Substitutions in an antibody Fv modelled against NifW

The starting design is an antibody Fv directed at NifW, a nitrogenase-stabilizing protein from Rhizobium etli.

Target sequence: MCRCSADSSPVDVKDILNRLKSLSAAEEFFEALGGPYDPKVLDVSRLHIMKRMGQYLAAEDFSHLPDRVIAARARAILERAYCDFATSAPLSHRVFKVLKDHNPNRPVTPGRTVVPLDSFLKPFEKK

Starting design: VH: EVQLVESGGGLVQPGRSLRLSCTASGFIFFLKEMDWVRQAPGKGLEWVAEINNVFDDHHTEYAESVKGRFTISRDDSKSIVYLQMNSLRTEDTALYYCTRDQGVIVDDEFVGGLDVWGKGTTVTVSS VL: DIQMTQSPSSVSASVGDRVTITCRASQSISSYLNWYQQKPGKAPKLLIYKASNLQSGVPSRFSGSGSGTDFTLTISSLQPEDFASYFCQQTGSYPWTFGGGTKVEME

The predicted pose of the binder on its target:
């Protein structure tokens, strides 16, 4: 899964950073960068994957790089962010049953949080 | 040449409003977290507010002293950060700096640091 | 809010001196502390992030150490351009807070 050496389609890399700027849904980033993904992993972890990708992108230096290189690095970053939560497979092997009850897009009421083992897979805290 | 240029400061009476703008150039703005920091005349630094990038849904945080009165926002298409300041008080008198949070990965942590500062714009609240 | 107590509030020193500035947090902030330099009429400049990491372009005479509640900025051999005010900033929990500053003045 996280070593998606996959049959990714060729993608248009022209002006890739500006194109990424207009995206918001997780699926759009995978489509724009040509990265395969498991829809079930994305449904469970989309907010965490997106936040993690944003952190990796913010830390990357894209100065003076051609679009082809930028696109390749952004794709690698998306795959890394995805794998940070998909590689919960060994750990998730023990906790996948619990993940079905936690829709990441559902609002969370304060004071009602019961955090199962999958809380160890949360994105980087801003420090 | 990375640059942040603030504008919108001025002299206003208590209870009035001002809107500060910060125009960014020379870096990939939409990937970076942005902050406002203020410095009262002859005083130290006070963090005011932060806005995250689009990958964290432009999440905002505020100092307790300004919460409910100030609103930070951004326009990624124009590379501008705003600070809407309502119900101004004399203690809000300060030089307001726009800042960029560097954001780096250190030991698997996303760590902040305000690495670019503008020259600031002066806000004076006086009856 | 986490209060940052910075000491001394000022220090008089000569070129070549070793200068040590301390910050104490009101509760543990792990290593989430930054140091800034500010010269009169200028914006602050980031020196050190996460207690001990030297920002790019900052001379190696600057160093930071500490964790938990006690942190130190050291200038190993003061240079003329180092006369300035220095501020620590915690980023362990929101809201971010700065220390009160230390002014390093020429003797």
């Amino acid at each position: 899964m996280c070593r998606c050496s996959a049959d990714s389609s060729p993608v248009d890399v022209k002006d890739i950073l500006n194109r990424l700027k207009s995206l918001s849904a997780a699926e759009e980033f995978f489509e724009a960068l040509g990265g395969p993904y498991d829809p079930k992993v994305l449904d469970v972890s989309r907010l965490h994957i997106m936040k993690r990708m944003g952190q990796y992108l913010a830390a990357e230096d894209f100065s003076h790089l051609p679009d082809r290189v930028i696109a390749a690095r952004a794709r690698a970053i998306l795959e890394r962010a995805y794998c940070d939560f998909a590689t919960s497979a060994p750990l998730s092997h023990r906790v996948f049953k619990v993940l079905k009850d936690h829709n990441p897009n559902r609002p969370v009421t304060p004071g009602r949080t019961v955090v199962p083992l999958d809380s160890f897979l949360k994105p980087f805290e801003k420090k | 040449e990375v640059q942040l240029v603030e504008s919108g400061g001025g002299l206003v009476q208590p209870g009035r409003s001002l809107r500060l703008s910060c125009t960014a150039s020379g870096f990939i703005f939409f990937l970076k977290e942005m902050d406002w920091v203020r410095q009262a005349p002859g005083k130290g630094l006070e963090w005011v507010a932060e806005i995250n990038n689009v990958f964290d849904d432009h999440h905002t945080e505020y100092a307790e002293s300004v919460k409910g009165r100030f609103t930070i926002s951004r326009d990624d298409s124009k590379s501008i950060v705003y600070l809407q300041m309502n119900s101004l008080r004399t203690e809000d008198t300060a030089l307001y700096y726009c800042t960029r949070d560097q954001g780096v990965i250190v030991d698997d942590e996303f760590v902040g640091g305000l690495d670019v500062w503008g020259k600031g714009t002066t806000v004076t609240v006086s009856s | 809010d986490i209060q940052m107590t910075q000491s001394p509030s000022s220090v008089s020193a000569s070129v070549g001196d070793r200068v040590t500035i301390t910050c104490r947090a009101s509760q543990s902030i792990s290593s989430y502390l930054n140091w800034y330099q500010q010269k009169p009429g200028k914006a602050p400049k980031l020196l050190i992030y996460k207690a001990s990491n030297l920002q790019s372009g900052v001379p190696s005479r600057f160093s930071g150490s500490g964790s938990g509640t006690d942190f130190t900025l050291t200038i190993s051999s003061l240079q003329p351009e180092d006369f300035a005010s220095y501020f620590c900033q915690q980023t362990g929990s929101y809201p971010w807070t700065f220390g009160g500053g230390t002014k390093v003045e020429m003797e």

Every structure and outcome here is computed, and none has been confirmed by experiment. Numbering runs sequentially along each chain; binder residues are marked VH or VL, and all others belong to NifW.

The design sits across two surfaces. VH Ile28, Phe30, Leu31 and Phe55 cover a largely hydrophobic patch that includes NifW Leu17, Phe29, Leu57 and Phe62. At the target's C-terminal tail, Lys126 forms salt bridges with VH Glu33, Glu50 and Asp101, while NifW Lys127 meets CDR-H3 and the light chain. Each variant is compared with its parent sequence, the best design so far.

Variant 1 combines VH D108M, VH G112W and VL T91E. VH Asp108 grazes Phe124 of NifW, while VH Gly112 and VL Thr91 hydrogen-bond to the backbone of Lys127. This variant's predicted affinity sinks far below that of the parent sequence. It cannot be placed reliably on the target. Bulk or charge beside the tail may disrupt those hydrogen bonds, but no single substitution can be blamed.

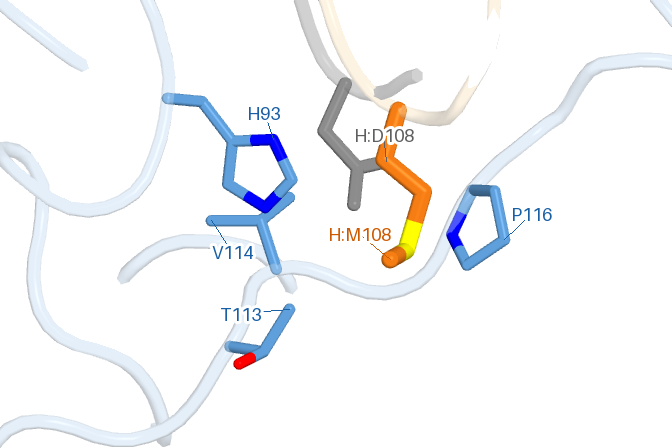
VH D108M near NifW His93, Thr113, Val114 and Pro116, with the parent overlaid on the new pose, the old side chain gray, the new one orange and target residues blue. In every panel, a dashed line is a polar contact in that particular model; the text goes by what most predictions agree on, which may be fewer bonds.

Variant 2 combines VH E33K, D101N and G112P. The two acids pair with Lys126, and the glycine bonds to the Lys127 backbone. Put simply, the modelled binder sticks about as tightly as before, and the parent sequence stays. The pose shifts and the Lys126 salt bridges disappear, while VH Pro112 meets NifW Asn105 and VH His59 hydrogen-bonds to NifW His102. The new contacts may offset the losses.

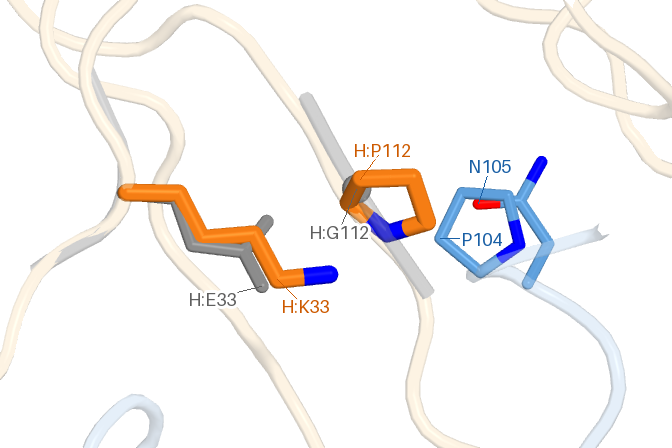
VH G112P and E33K with NifW Pro104 and Asn105, the parent overlaid on the new pose.

Variant 3 makes VH E33K alone, reversing a CDR-H1 charge that pairs with Lys126. Here is what the substitution does: it probably lowers predicted affinity, and it is not kept. The binder sits differently, and the new lysine finds no lasting partner. Repulsion from Lys126 is a plausible cause.

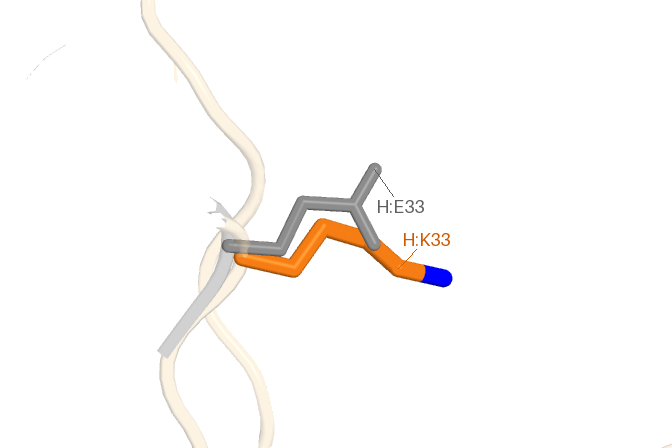
VH E33K, with the parent overlaid on the new pose.

Variant 4 makes VL G92D in CDR-L3, where the glycine backbone hydrogen-bonds to Lys127. The substitution is expected to leave binding about as it is, and is not carried forward. Aspartate keeps that bond and adds a salt bridge to Lys127. The bridge may only repay the cost of stripping water from the charges.

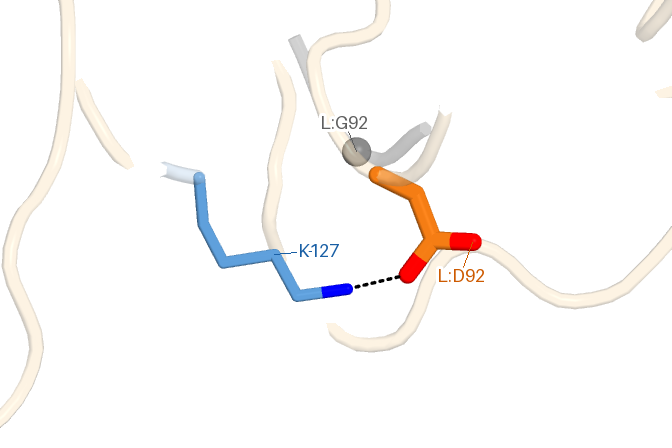
VL G92D beside NifW Lys127.

Variant 5 makes VH G103Y in CDR-H3, where glycine only brushes Ala58 and Ala59. Its predicted affinity rises above that of the parent sequence, which it replaces. Tyrosine lies against Gln55, Ala58, Ala59 and Lys126. It likely fills space that glycine left empty between the target's helix and tail.

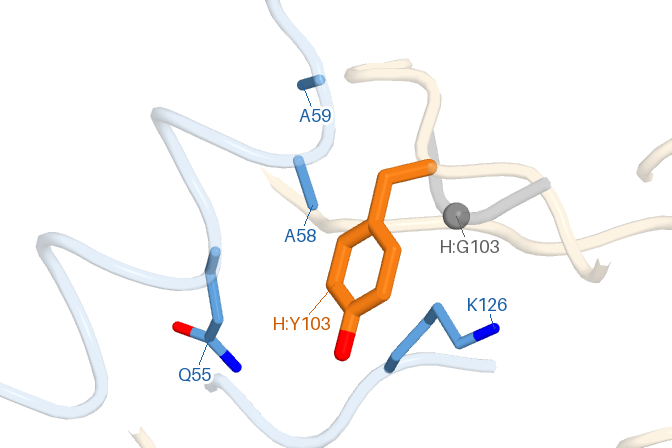
VH G103Y with NifW Gln55, Ala58, Ala59 and Lys126.

Variant 6 combines VH F30D, VH V111D and VL Y32W. The phenylalanine rests on Lys21, the valine skims Lys126 and Lys127, and the tyrosine lies against Lys127. Put simply, the binder is predicted to stick far less tightly, and the set is dropped. No dependable binding arrangement emerges. Trading hydrophobic side chains for charges may be costly even near lysines, though the effects cannot be separated.

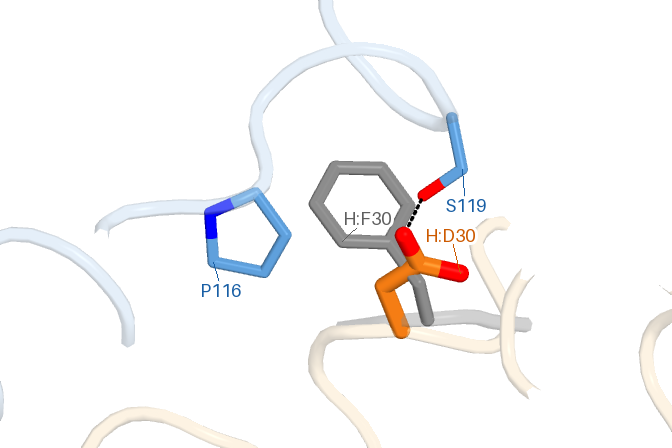
VH F30D near NifW Pro116 and Ser119, the parent overlaid on the new pose.

Variant 7 makes VH V54M in CDR-H2, where valine has no consistent contact with NifW. Here the substitution raises predicted affinity and joins the parent sequence. Methionine reaches Lys21, and VH Phe30 regains an earlier contact with NifW Leu17. The longer, flexible side chain probably spans a gap to the hydrocarbon stem of the lysine.

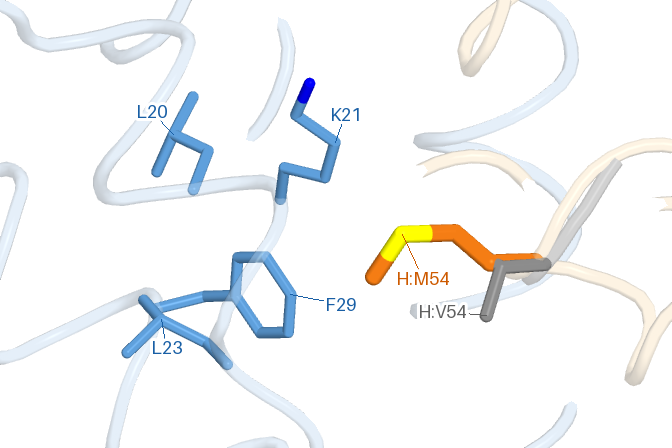
VH V54M with NifW Leu20, Lys21, Leu23 and Phe29.

Variant 8 makes VH F110E in CDR-H3. The phenylalanine nestles among Arg52, Gln55, Tyr56 and Lys126, and its backbone bonds to that of Lys127. The substitution is expected to weaken binding greatly and is discarded. In a shifted pose, glutamate meets Gln55, Phe96 and Lys97, and VH Glu33 and Asp101 lose their bridges to NifW Lys126. Despite the nearby positive charges, this site seems to need a broad nonpolar surface.

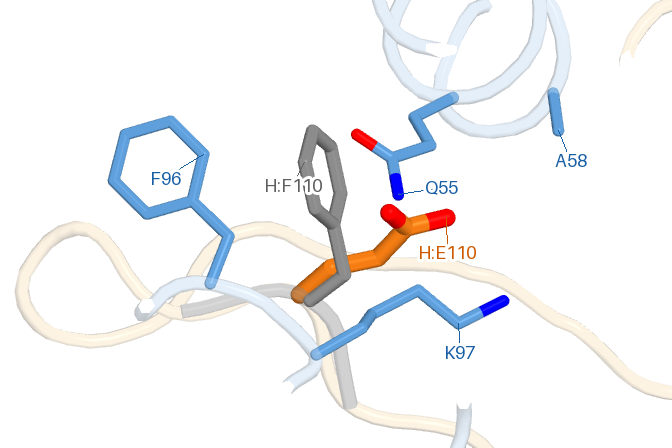
VH F110E with NifW Gln55, Ala58, Phe96 and Lys97, the parent overlaid on the new pose.

Variant 9 makes VH F30Q, replacing the CDR-H1 ring that covers Leu17 and Lys21. Its predicted affinity falls far below that of the parent sequence, which stands. The binder's placement becomes uncertain. The ring likely provides a hydrophobic anchor that polar glutamine cannot, which also fits the result with aspartate in variant 6.

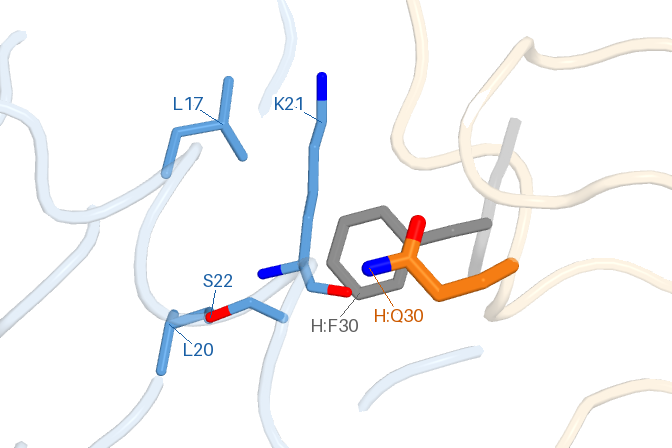
VH F30Q with NifW Leu17, Leu20, Lys21 and Ser22.

Variant 10 combines VH D108G, VL G92N and VL Y94H. The aspartate grazes Lys122, the glycine backbone bonds to Lys127, and the tyrosine has no regular partner. Put simply, the binder is predicted to stick slightly more tightly, and all three enter the parent sequence. The new glycine makes no lasting contact, asparagine keeps the backbone bond, and histidine brushes Glu125. VH Met54 also gains contact with NifW Phe29. These small changes do not reveal which substitution helps.

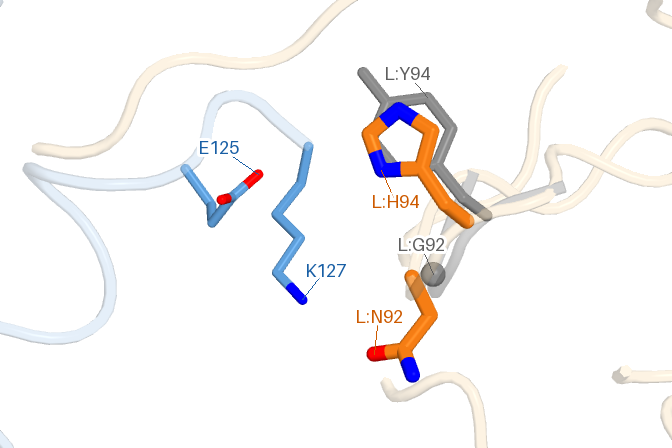
VL G92N and Y94H with NifW Glu125 and Lys127.

Variant 11 makes VL Y32F, removing the hydroxyl from the CDR-L1 ring beside Lys127. Here the substitution keeps predicted affinity essentially unchanged, so tyrosine stays. Phenylalanine lies against the same lysine, suggesting that the ring matters more than its hydroxyl.

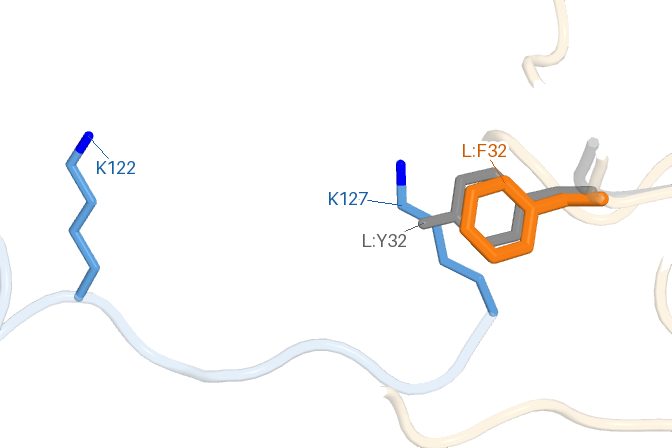
VL Y32F with NifW Lys122 and Lys127.

Variant 12 combines VH G112E, VL T91I and VL N92Y. The glycine lightly contacts Lys126 and Lys127, and both VL residues hydrogen-bond with the latter. The set is expected to weaken binding and is not kept. The pose shifts: glutamate and isoleucine meet Phe124, and tyrosine bonds to Lys126, which loses its bridges to VH Glu33 and Asp101. The larger side chains may together push the tail out of place.

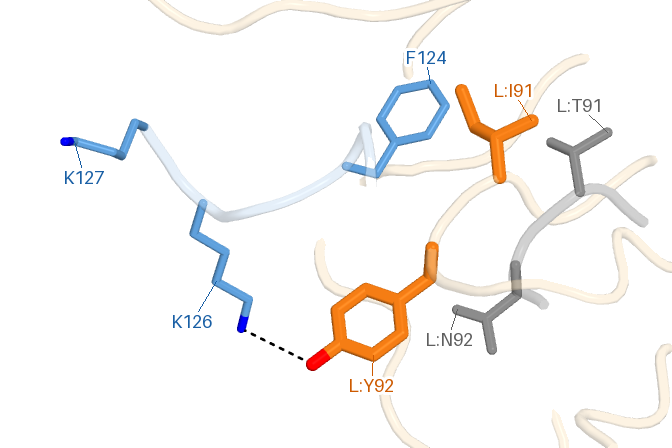
VL N92Y and T91I with NifW Phe124, Lys126 and Lys127.

Variant 13 makes VH Y103V, shrinking the residue that contacts Gln55, Ala58, Ala59 and Lys126. Its predicted affinity stays about level with that of the parent sequence, which retains tyrosine. Valine loses Gln55 but keeps the others. The earlier gain over glycine therefore probably comes from filling space and does not require an aromatic ring.

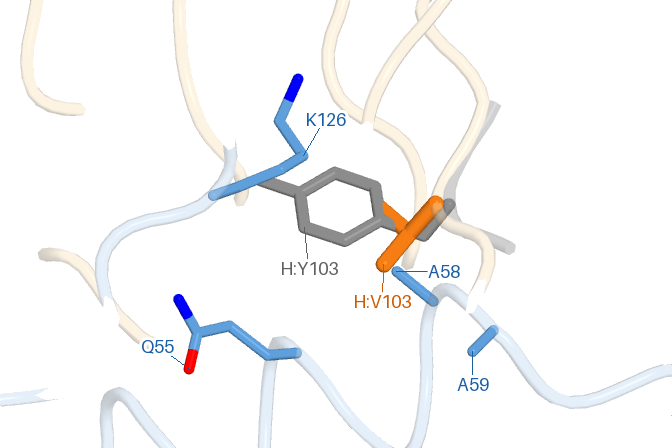
VH Y103V with NifW Gln55, Ala58, Ala59 and Lys126.

Variant 14 combines VH M54I, VH D101N and VL H94Y. The methionine touches Lys21 and Phe29, the aspartate pairs with Lys126, and the histidine skims Glu125. Put simply, the modelled binder sticks far less tightly, and the set is dropped. In a shifted pose, isoleucine has no stable partner, asparagine grazes Asn105 and tyrosine meets Pro104. Lost methionine packing and lost salt bridges may both contribute.

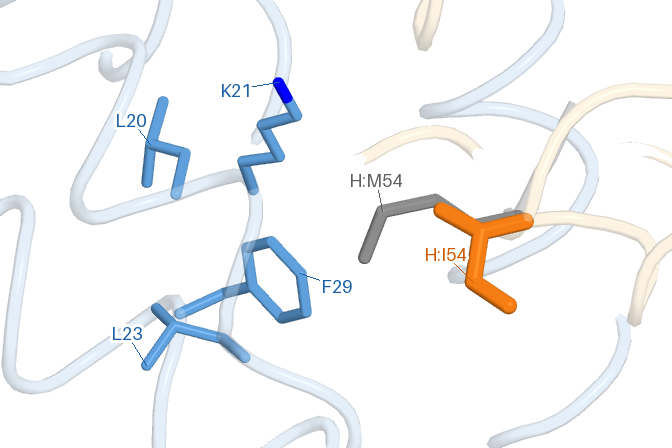
VH M54I with NifW Leu20, Lys21, Leu23 and Phe29.

Variant 15 makes VH L31W in CDR-H1, where leucine rests against Leu57 and Phe62. Here the substitution leaves predicted affinity about the same, and leucine stays. Tryptophan keeps both contacts and also reaches Leu17 and Ile70. The site appears to have room, but the contacts do not explain why wider coverage brings no gain.

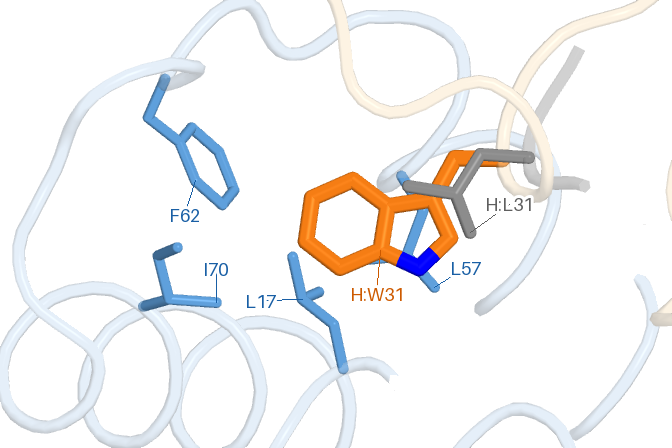
VH L31W with NifW Leu17, Leu57, Phe62 and Ile70.

Variant 16 makes VH D101N alone, neutralizing the CDR-H3 partner of Lys126. The substitution is expected to weaken binding and is not adopted. Asparagine holds no consistent contact, the pose shifts, and VH Glu33 also loses its bridge to NifW Lys126. Because asparagine resembles aspartate in shape, the missing charge is the likely cause. Variant 2 tolerates this substitution, perhaps because its other changes support an alternative fit.

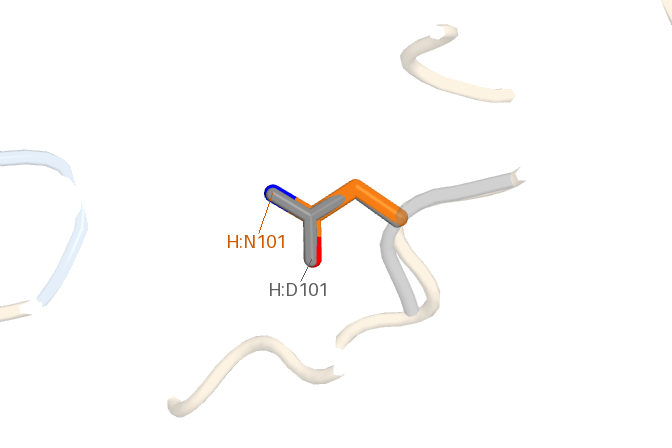
VH D101N, with the parent overlaid on the new pose.

The best design overall is variant 10, which carries VH V54M, G103Y and D108G with VL G92N and Y94H. It is predicted to bind far better than the starting design, and its interface is modelled with confidence.

Final design: VH: EVQLVESGGGLVQPGRSLRLSCTASGFIFFLKEMDWVRQAPGKGLEWVAEINNMFDDHHTEYAESVKGRFTISRDDSKSIVYLQMNSLRTEDTALYYCTRDQYVIVDGEFVGGLDVWGKGTTVTVSS VL: DIQMTQSPSSVSASVGDRVTITCRASQSISSYLNWYQQKPGKAPKLLIYKASNLQSGVPSRFSGSGSGTDFTLTISSLQPEDFASYFCQQTNSHPWTFGGGTKVEME

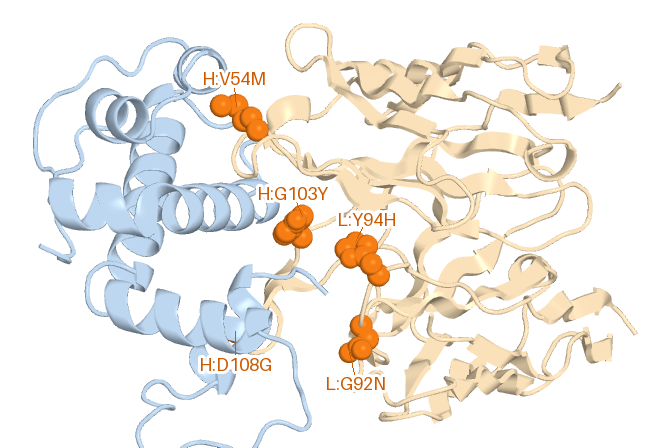
The final complex, with NifW pale blue, the binder pale orange and side chains that differ from the start as orange spheres.

Against NifW, the predictions favor hydrophobic packing on the helices together with a polar grip on the tail. VH Phe30 and Phe110 appear to be the main anchors, with VH Leu31 and Phe55 covering neighboring surface. VH position 54 benefits from methionine's reach, and VH position 103 from a space-filling side chain, either tyrosine or valine. At the tail, the predictions favor acidic VH Glu33 and Asp101 for NifW Lys126. For NifW Lys127, they favor keeping a ring at VL position 32 and the hydrogen bonds from VL positions 91 and 92.

The predictions argue against polar or charged replacements for the anchoring phenylalanines, against removing either of those two acids alone, and against enlarging VH Gly112 and VL Thr91 together. An extra salt bridge at VL position 92 or a larger side chain at VH position 31 brings no clear predicted gain.